# Side-chain replacements in a minibinder designed against ferredoxin

The target was ferredoxin from Burkholderiales.

Target sequence: MSKQDVLGNKVWTVTIQPQGWTCEAQDELSLLEAALLEGIRIPNSCRNGTCRTCMCQMRAGEIRYQIDWPGLSLEEKQEGWILPCVAQACSDVVLDVPAAVKV

Starting binder sequence: SRFRRAGRRFLRVLRREAARERDPEVRRLYEESAAALARALREGTVRTMKENYAKLRKLHKAVMKQGKRRVLRKLIDFGMVLADEIERLEQ

In silico complex, binder last:
């Protein structure tokens, strides 16, 4: 299921749709940061969970937020909206980010 | 511009880290990234910026394996500025 890096940390696969791109999330990296390391830019501005520019739908998987109050309503969370700039993967994850581009 | 200010600052970081790095392969990655950034700052074209980004991706992987979180943060922060500038120029 999960893979490990050379230091024994769990590594999750993040899939970005509709493009079909993948990247690896590991350690304390946010989903935004994990994508960037693979050359995938998710729209962003503040990168601290407040401006909502990075907001996207998570189609599958589990995450944990790095901050206590991500800038999402309860209804938005229940509908599958996440903030990749402050979210960490806790499983393999599938994100719907049509605006993502390769660098 | 934001890219030029951030780039000059980050170039100093890359050169400092290269000088401190004891692993010759990682030192080479720092040096190559610094050279690519210097070219991007000088020429200011999408081509040189994409070459810079490609070097930074290789450096990111090496720094991540070393567990040097402060350096990794600086790499990620500049990578975002660089990606933003590439997008702006391609518009």
């Amino acid at each position: 299921m999960s893979k490990q890096d050379v230091l024994g940390n769990k590594v999750w696969t993040v899939t970005i749709q509709p493009q079909g791109w993948t990247c690896e999330a590991q350690d304390e990296l946010s989903l935004l940061e994990a994508a960037l390391l693979e050359g995938i830019r998710i729209p962003n501005s503040c990168r601290n969970g407040t401006c909502r520019t990075c907001m996207c739908q998570m189609r599958a998987g589990e995450i944990r937020y790095q901050i206590d109050w991500p800038g999402l309503s309860l209804e938005e969370k229940q509908e599958g909206w996440i903030l990749p700039c402050v979210a960490q993967a806790c499983s393999d994850v599938v994100l719907d980010v049509p605006a993502a581009v390769k660098v | 511009s934001r890219f030029r200010r951030a780039g000059r600052r980050f170039l100093r970081v890359l050169r400092r880290e290269a000088a401190r790095e004891r692993d010759p392969e990682v030192r080479r990655l720092y040096e190559e990234s610094a050279a690519a950034l210097a070219r991007a700052l000088r020429e200011g074209t999408v081509r040189t910026m994409k070459e810079n980004y490609a070097k930074l991706r290789k450096l990111h992987k090496a720094v991540m394996k070393q567990g040097k979180r402060r350096v990794l943060r600086k790499l990620i922060d500049f990578g975002m500025v660089l990606a933003d500038e590439i997008e702006r120029l391609e518009q």

All structures and binding outcomes described here were computed predictions, not measurements.

## 1. Met64Gln and Ala83Trp

Introducing Met64Gln and Ala83Trp into the binder left predicted affinity about the same, and the starting sequence remained the working design. In helix 3, Gln64 exchanged methionine's packing against target Gln26 and Leu37 for a hydrogen bond to that Gln26. In helix 4, Trp83 kept alanine's contacts with target Arg41 and Val103 and also reached target Leu36. The replacements may have been individually neutral or may have offset each other.

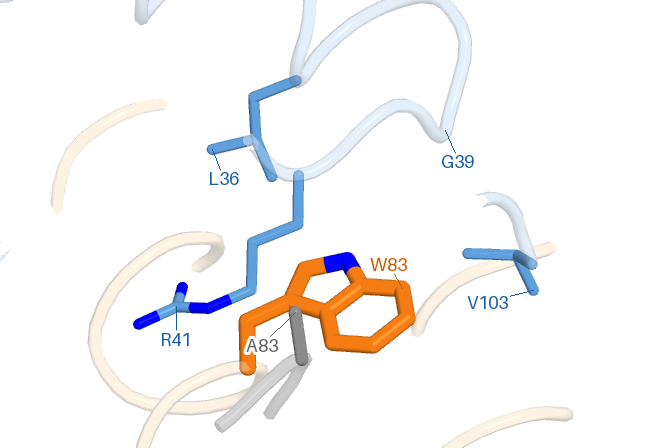
Ala83Trp beside target Leu36, Gly39, Arg41 and Val103, with the old side chain gray, the new one orange and target residues blue. Here and below, any dashes link polar atoms that lie close in one sampled model; a bond that most other predictions lack is treated as absent in the text.

## 2. Ile76Asn

Ile76Asn sharply decreased predicted affinity and was discarded. Ile76, in helix 4, had rested against target Glu33, whereas the variant could not be placed reliably on the target. Asparagine is similar in size but polar, suggesting that this site favors a nonpolar surface against the glutamate's hydrocarbon stem.

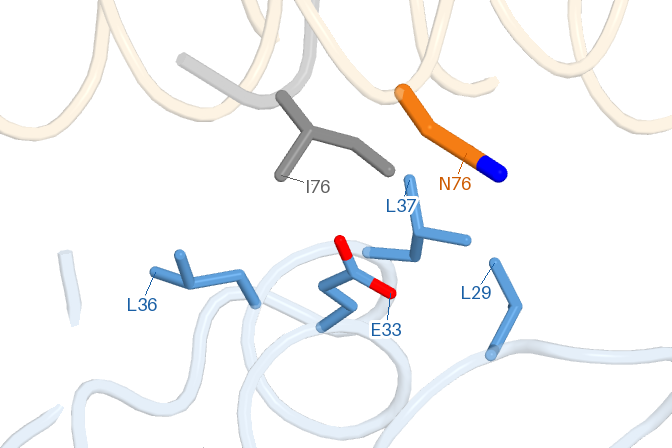
Ile76Asn with target Leu29, Glu33, Leu36 and Leu37.

## 3. Asp84Tyr and Ile86Leu

The variant carrying Asp84Tyr and Ile86Leu, both in helix 4, was a poorer predicted binder and was not kept. Asp84 had formed a salt bridge with target Arg41, while Ile86 had only grazed target Val103. The new binding geometry was uncertain. Loss of the negative charge was a plausible cause, although neither replacement was isolated.

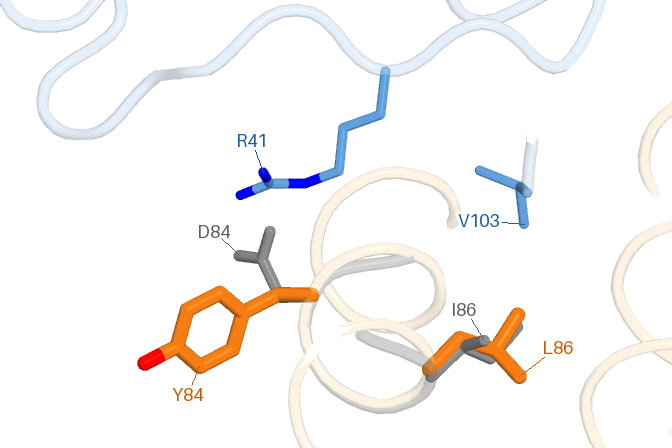
Asp84Tyr and Ile86Leu superimposed on the working design's pose, near target Arg41 and Val103.

## 4. Lys65Arg and Leu75Ile

The predicted effect of Lys65Arg with Leu75Ile was neutral, so the working design stood. Neither position 65 in helix 3 nor position 75 in helix 4 engaged the target consistently, before or after these conservative changes. A salt bridge appeared between binder Lys61 and target Glu38 without evident benefit.

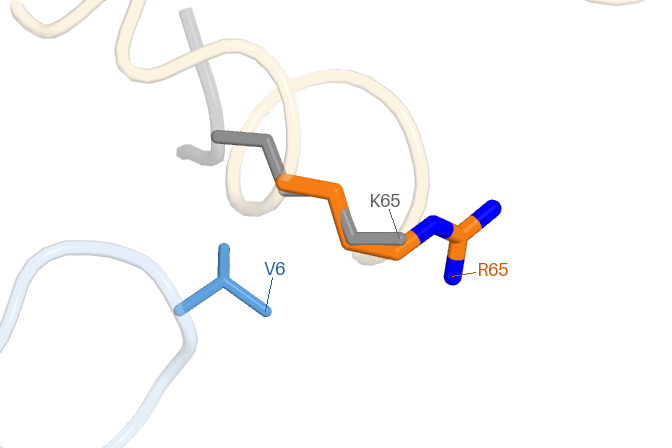
Lys65Arg shown with target Val6.

## 5. Arg57Tyr

With Arg57Tyr, predicted affinity decreased, and the arginine was retained. From helix 3, Arg57 had lain against target Glu38 and paired with its charge. The tyrosine variant had no dependable bound arrangement. A rigid, neutral ring may have fitted this site less well than the flexible cation.

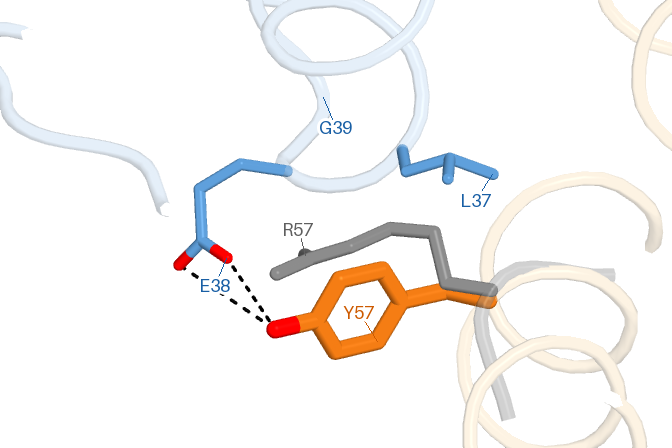
Arg57Tyr alongside target Leu37, Glu38 and Gly39.

## 6. Ile76Met and Ala83Glu

Together, Ile76Met and Ala83Glu had a strongly negative predicted effect, and both were dropped. Ile76 had contacted target Glu33, and Ala83 target Arg41 and Val103, but the new contacts could not be established. Methionine lacks isoleucine's branched shape, and glutamate may have brought charge too near the target valine, despite the neighboring arginine. Either could have contributed.

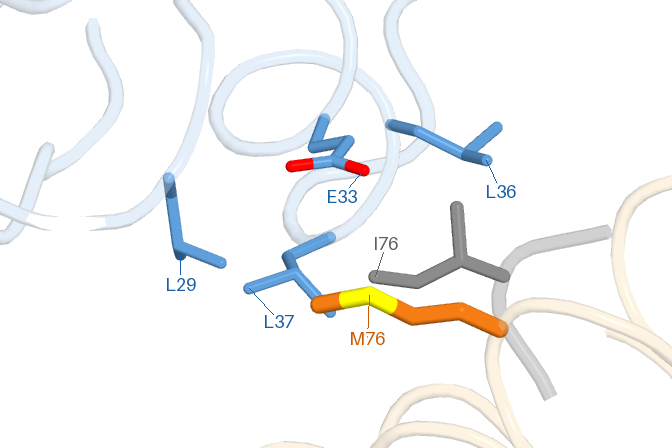
Ile76Met among target Leu29, Glu33, Leu36 and Leu37.

## 7. Lys65Val and Ala83Tyr

Lys65Val with Ala83Tyr gave a poorer predicted binder, which was set aside. Val65 brushed target Val6, where lysine had made no lasting contact, and Tyr83 preserved alanine's packing against target Arg41 and Val103. Binder Lys61 also gained a salt bridge to target Glu38, and binder Ile76 reached target Leu37. These contacts did not explain the decline.

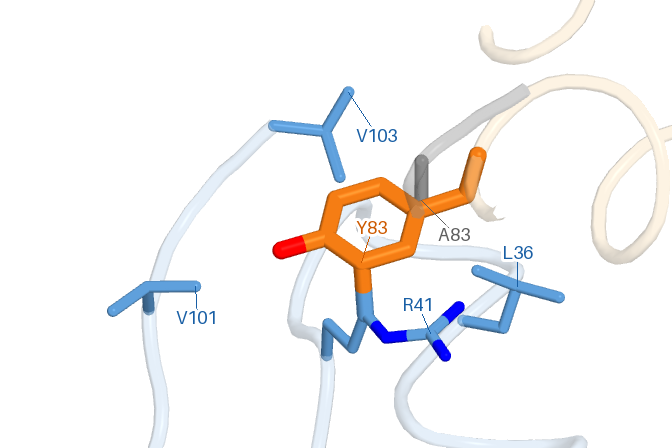
Ala83Tyr with target Leu36, Arg41, Val101 and Val103.

## 8. Asp84Glu

Asp84Glu decreased predicted affinity and was not carried forward. The charge was conserved, but the salt bridge moved from target Arg41 to target Arg47. Glutamate's extra methylene apparently redirected the carboxylate, implying that reach mattered here as well as charge.

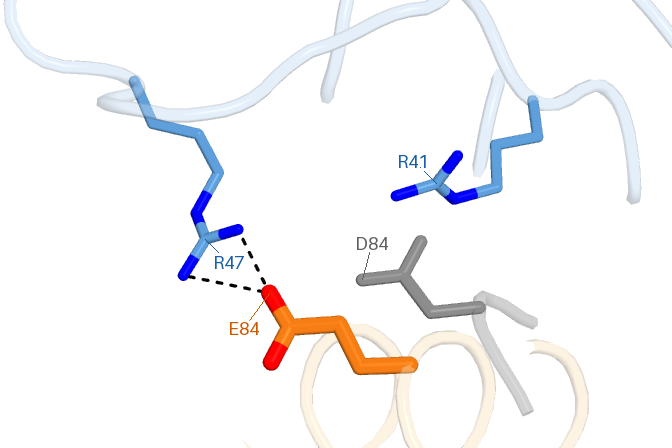
Asp84Glu with target Arg41 and Arg47.

## 9. Lys65Ile and Arg73Asn

For Lys65Ile with Arg73Asn, the predicted effect was negative, leaving the working design unchanged. Lys65 had lacked a stable target partner, whereas Arg73, in helix 4, had formed a salt bridge with target Glu33. The variant's placement was unresolved. Losing that ion pair to a short, neutral amide seemed the likelier cause, but was not tested alone.

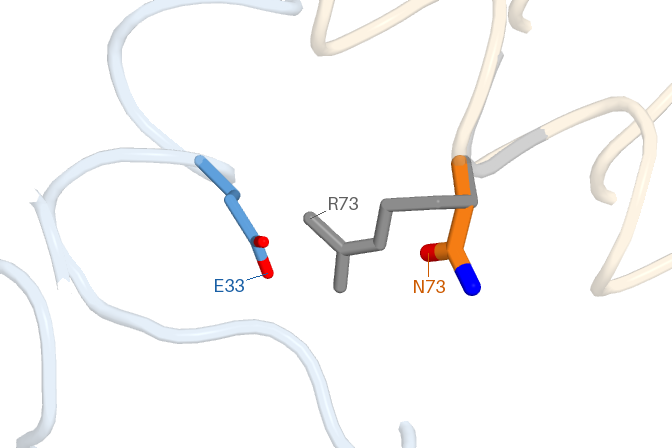
Arg73Asn overlaid on the working design's pose, beside target Glu33.

## 10. Asp84Trp

Asp84Trp produced a poorer predicted binder and was rejected. Tryptophan could not reproduce aspartate's salt bridge to target Arg41, and no trustworthy bound orientation emerged. Aromatic rings can stack against arginine, but that possibility apparently did not compensate for the missing carboxylate.

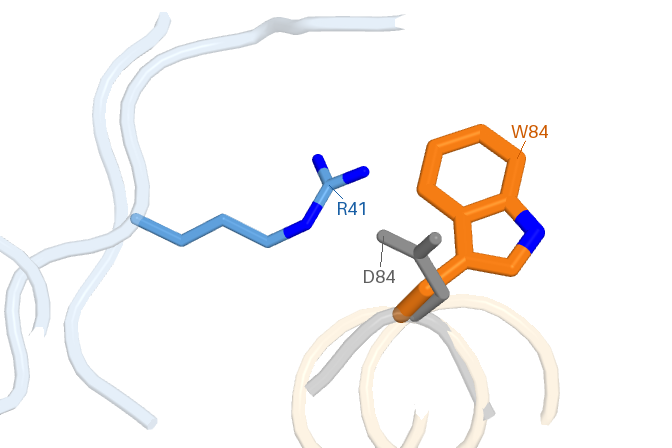
Asp84Trp mapped onto the working design's pose, with target Arg41.

## 11. Asp84Gly and Glu87Gln

Predicted affinity with Asp84Gly and Glu87Gln decreased, so both acidic residues stayed. Each had formed a salt bridge from helix 4 to target Arg41. Gly84 made no persistent target contact, while Gln87 lay against that arginine and hydrogen-bonded to it. Neutral contacts probably substituted poorly for the ion pairs, and glycine may also have loosened the helix.

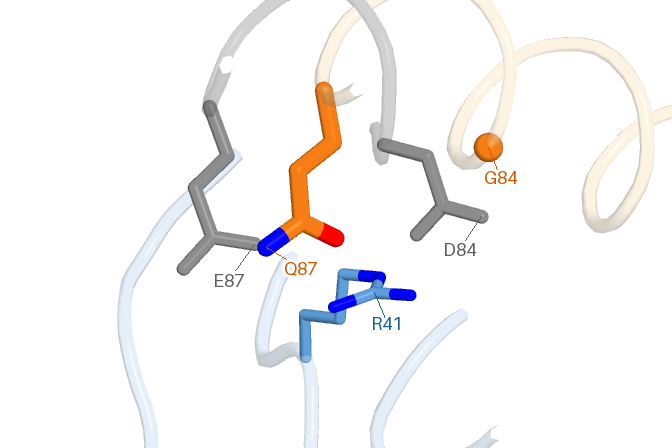
Glu87Gln and Asp84Gly near target Arg41.

## 12. Lys65Phe and Arg73Lys

Lys65Phe and Arg73Lys made no appreciable difference to predicted affinity and were not adopted. Unlike the lysine it replaced, Phe65 settled against target Val6. Lys73 maintained arginine's salt bridge with target Glu33. Taken with variant 9, this suggested that position 73 needed a positive charge more than arginine specifically.

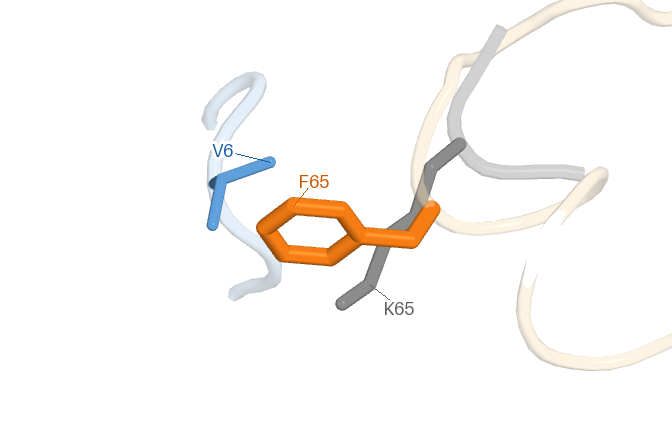
Lys65Phe next to target Val6.

## 13. Met80Glu and Asp84Glu

Combining Met80Glu with Asp84Glu had a negative predicted effect, and neither was kept. Met80, in helix 4, had nestled against target Leu32, Leu36 and Arg47, while Asp84 had paired with target Arg41. The variant could not be positioned with confidence. A carboxylate beside leucines would probably be unfavorable, but Asp84Glu had already been detrimental alone, leaving the role of Glu80 uncertain.

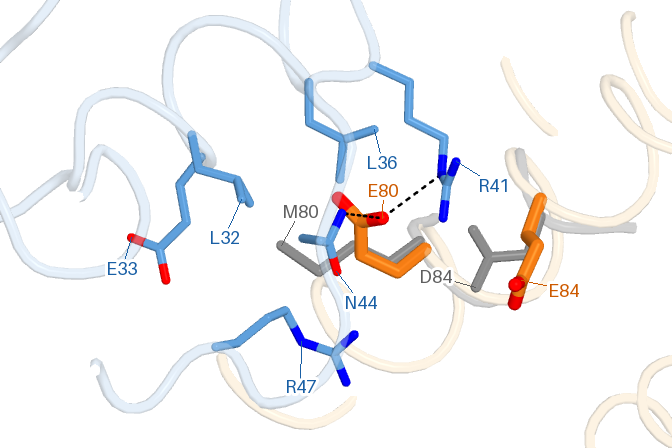
Met80Glu and Asp84Glu with target Leu32, Glu33, Leu36, Arg41, Asn44 and Arg47.

## 14. Met80Phe

Met80Phe greatly increased predicted affinity, and this variant became the working design. Phe80 retained methionine's contacts with target Leu32, Leu36 and Arg47 and added target Glu33. The broad, rigid ring probably covered the leucines and the hydrocarbon portions of the charged residues more fully. Binder Lys61 also paired with target Glu38, and binder Ile76 met target Leu37. Both contacts had appeared in variant 7 without a net gain, pointing to the ring's own fit as the main explanation.

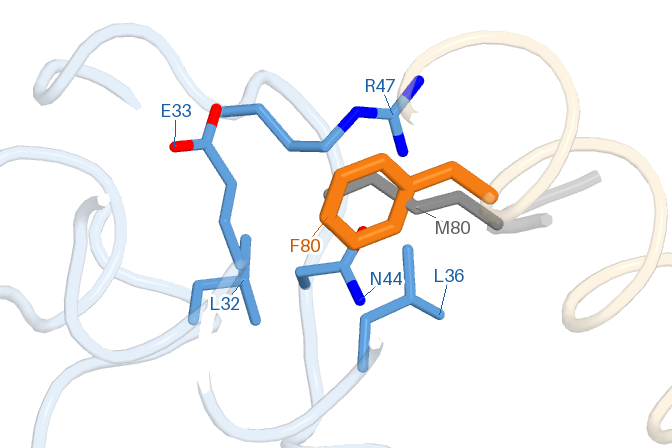
Met80Phe among target Leu32, Glu33, Leu36, Asn44 and Arg47.

## 15. Lys50Ile and Arg57His

Adding Lys50Ile and Arg57His to the Phe80 working design decreased predicted affinity, and both were discarded. Ile50, in helix 3, lost lysine's glancing contact with target Val103. His57 kept arginine's hydrogen bond to the target Leu37 backbone and its packing against target Glu38, but lost the salt bridge to that glutamate and the contact with target Gly39. Binder Ala83 gained packing against target Arg41. As with tyrosine, a ring may have suited position 57 poorly, though Lys50Ile could have contributed.

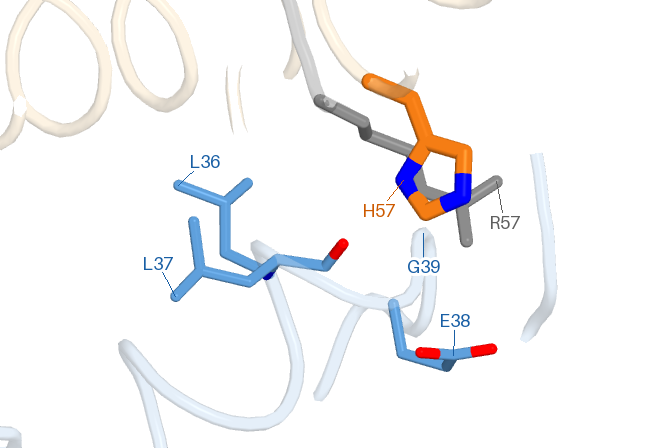
Arg57His beside target Leu36, Leu37, Glu38 and Gly39.

## 16. Arg73Glu and Phe80Tyr

Arg73Glu with Phe80Tyr yielded a much poorer predicted binder, which was not retained. Position 73 lost its salt bridge to target Glu33 and disengaged, consistent with repulsion between like charges. Tyr80 kept phenylalanine's packing partners and added a hydrogen bond to the target Glu33 backbone, while binder Ile76 lost its packing against target Leu37. Charge reversal probably contributed, but this pair could not apportion the loss.

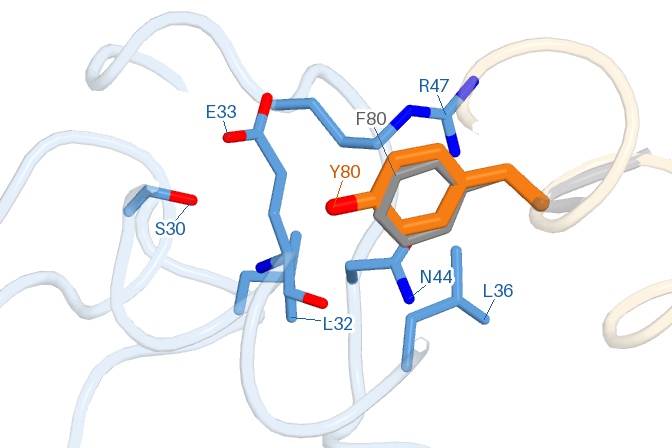
Phe80Tyr with target Ser30, Leu32, Glu33, Leu36, Asn44 and Arg47.

## 17. Arg57Gly and Ala83Ser

The predicted effect of Arg57Gly with Ala83Ser was positive, and both joined Phe80 in the working design. Ala83 had by then only skimmed target Leu36, Arg41 and Val103, whereas Ser83 hydrogen-bonded to that arginine. Gly57 gave up the backbone hydrogen bond, salt bridge and packing that Arg57 had made along target Leu37 to Gly39, keeping only a faint contact with the leucine. Binder Tyr53 and Met64 also lost packing against target Leu36 and Leu37, respectively. The serine hydroxyl may have outweighed these losses, but neither replacement was tested alone.

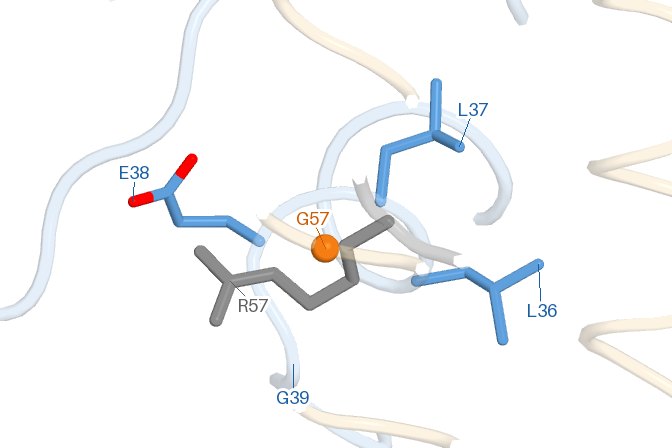
Arg57Gly alongside target Leu36, Leu37, Glu38 and Gly39.

## 18. Phe80Tyr

On its own, Phe80Tyr decreased predicted affinity, so phenylalanine remained. Both rings contacted target Leu32, Glu33, Leu36 and Arg47, and the contacts therefore offered no explanation. The added hydroxyl may have been costly to bury. The larger decline in variant 16, although from a different working design, suggested an additional penalty from Arg73Glu.

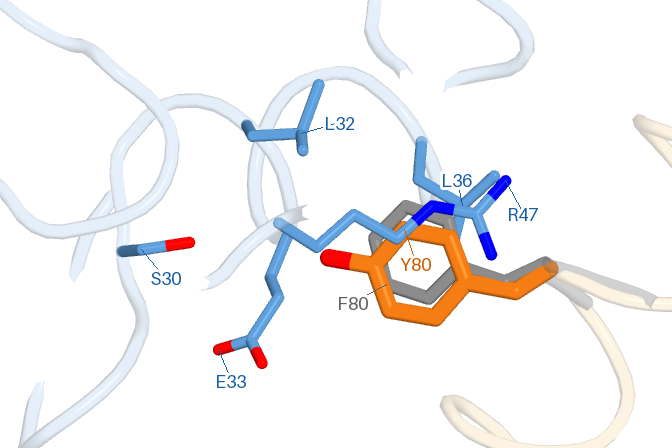
Phe80Tyr near target Ser30, Leu32, Glu33, Leu36 and Arg47.

## 19. Tyr53Leu and Gly57Arg

Tyr53Leu and Gly57Arg together gave a better predicted binder, and both were carried forward. In helix 3, Leu53 stayed against target Val103 but lost tyrosine's contact with target Gly39 and its hydrogen bond to the target Leu36 backbone. Where glycine had scarcely reached the target, Arg57 lay along target Leu37, Glu38 and Gly39 and hydrogen-bonded to the target Val103 backbone. Binder Met64 regained packing against target Leu37. The smaller leucine may have made room for this new arginine arrangement, although their contributions were not separated.

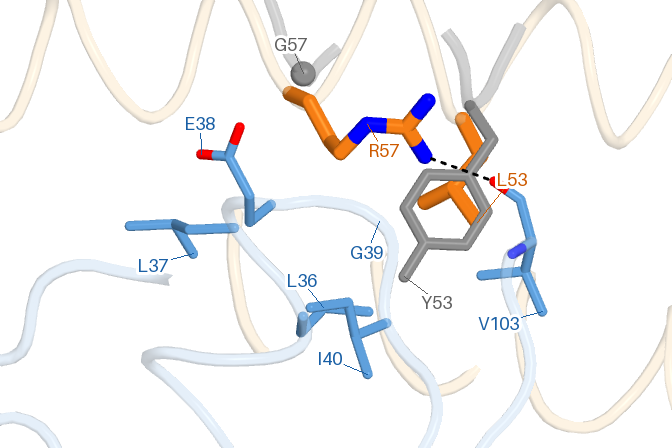
Gly57Arg and Tyr53Leu with target Leu36, Leu37, Glu38, Gly39, Ile40 and Val103.

## Overall design and target preferences

Variant 19 was the best design overall and a much better predicted binder than the start, from which it differed by Tyr53Leu, Met80Phe and Ala83Ser. Its interface was modelled with confidence.

Final binder sequence: SRFRRAGRRFLRVLRREAARERDPEVRRLYEESAAALARALREGTVRTMKENLAKLRKLHKAVMKQGKRRVLRKLIDFGFVLSDEIERLEQ

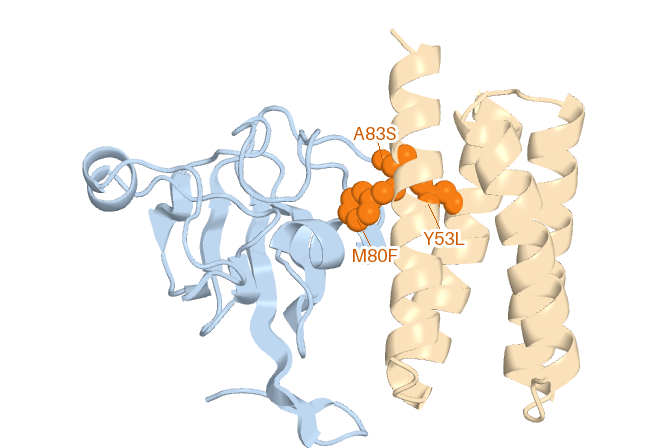
The final complex, with the target pale blue, the binder pale orange and the side chains changed by Tyr53Leu, Met80Phe and Ala83Ser as orange spheres.

The predictions favored a nonpolar center on binder helix 4, with Phe80 against target Leu32, Glu33, Leu36 and Arg47, and Ile76 against target Glu33 and Leu37. Around it they favored complementary polar groups: arginine or lysine at 73 for target Glu33, and Asp84, Glu87 and probably the small Ser83 for target Arg41. In the final complex, Asp84 also paired with target Arg47.

On helix 3, the favored combination was Leu53 beside target Val103 and Arg57 along target Leu37 to Gly39, although a salt bridge from position 57 was not essential. Binder His60 and Met64 covered target Leu37. Binder Lys61 paired with target Glu38, and Arg69 of helix 4 with target Asp27 and Glu28, but neither was varied. No variant altering position 65 improved predicted binding.

The predictions argued against asparagine at binder position 76, tyrosine at 57 or 80, and lengthening or neutralizing Asp84. Less directly, the paired replacements argued against acidic residues at 80 or 83 and against removing or reversing the positive charge at 73.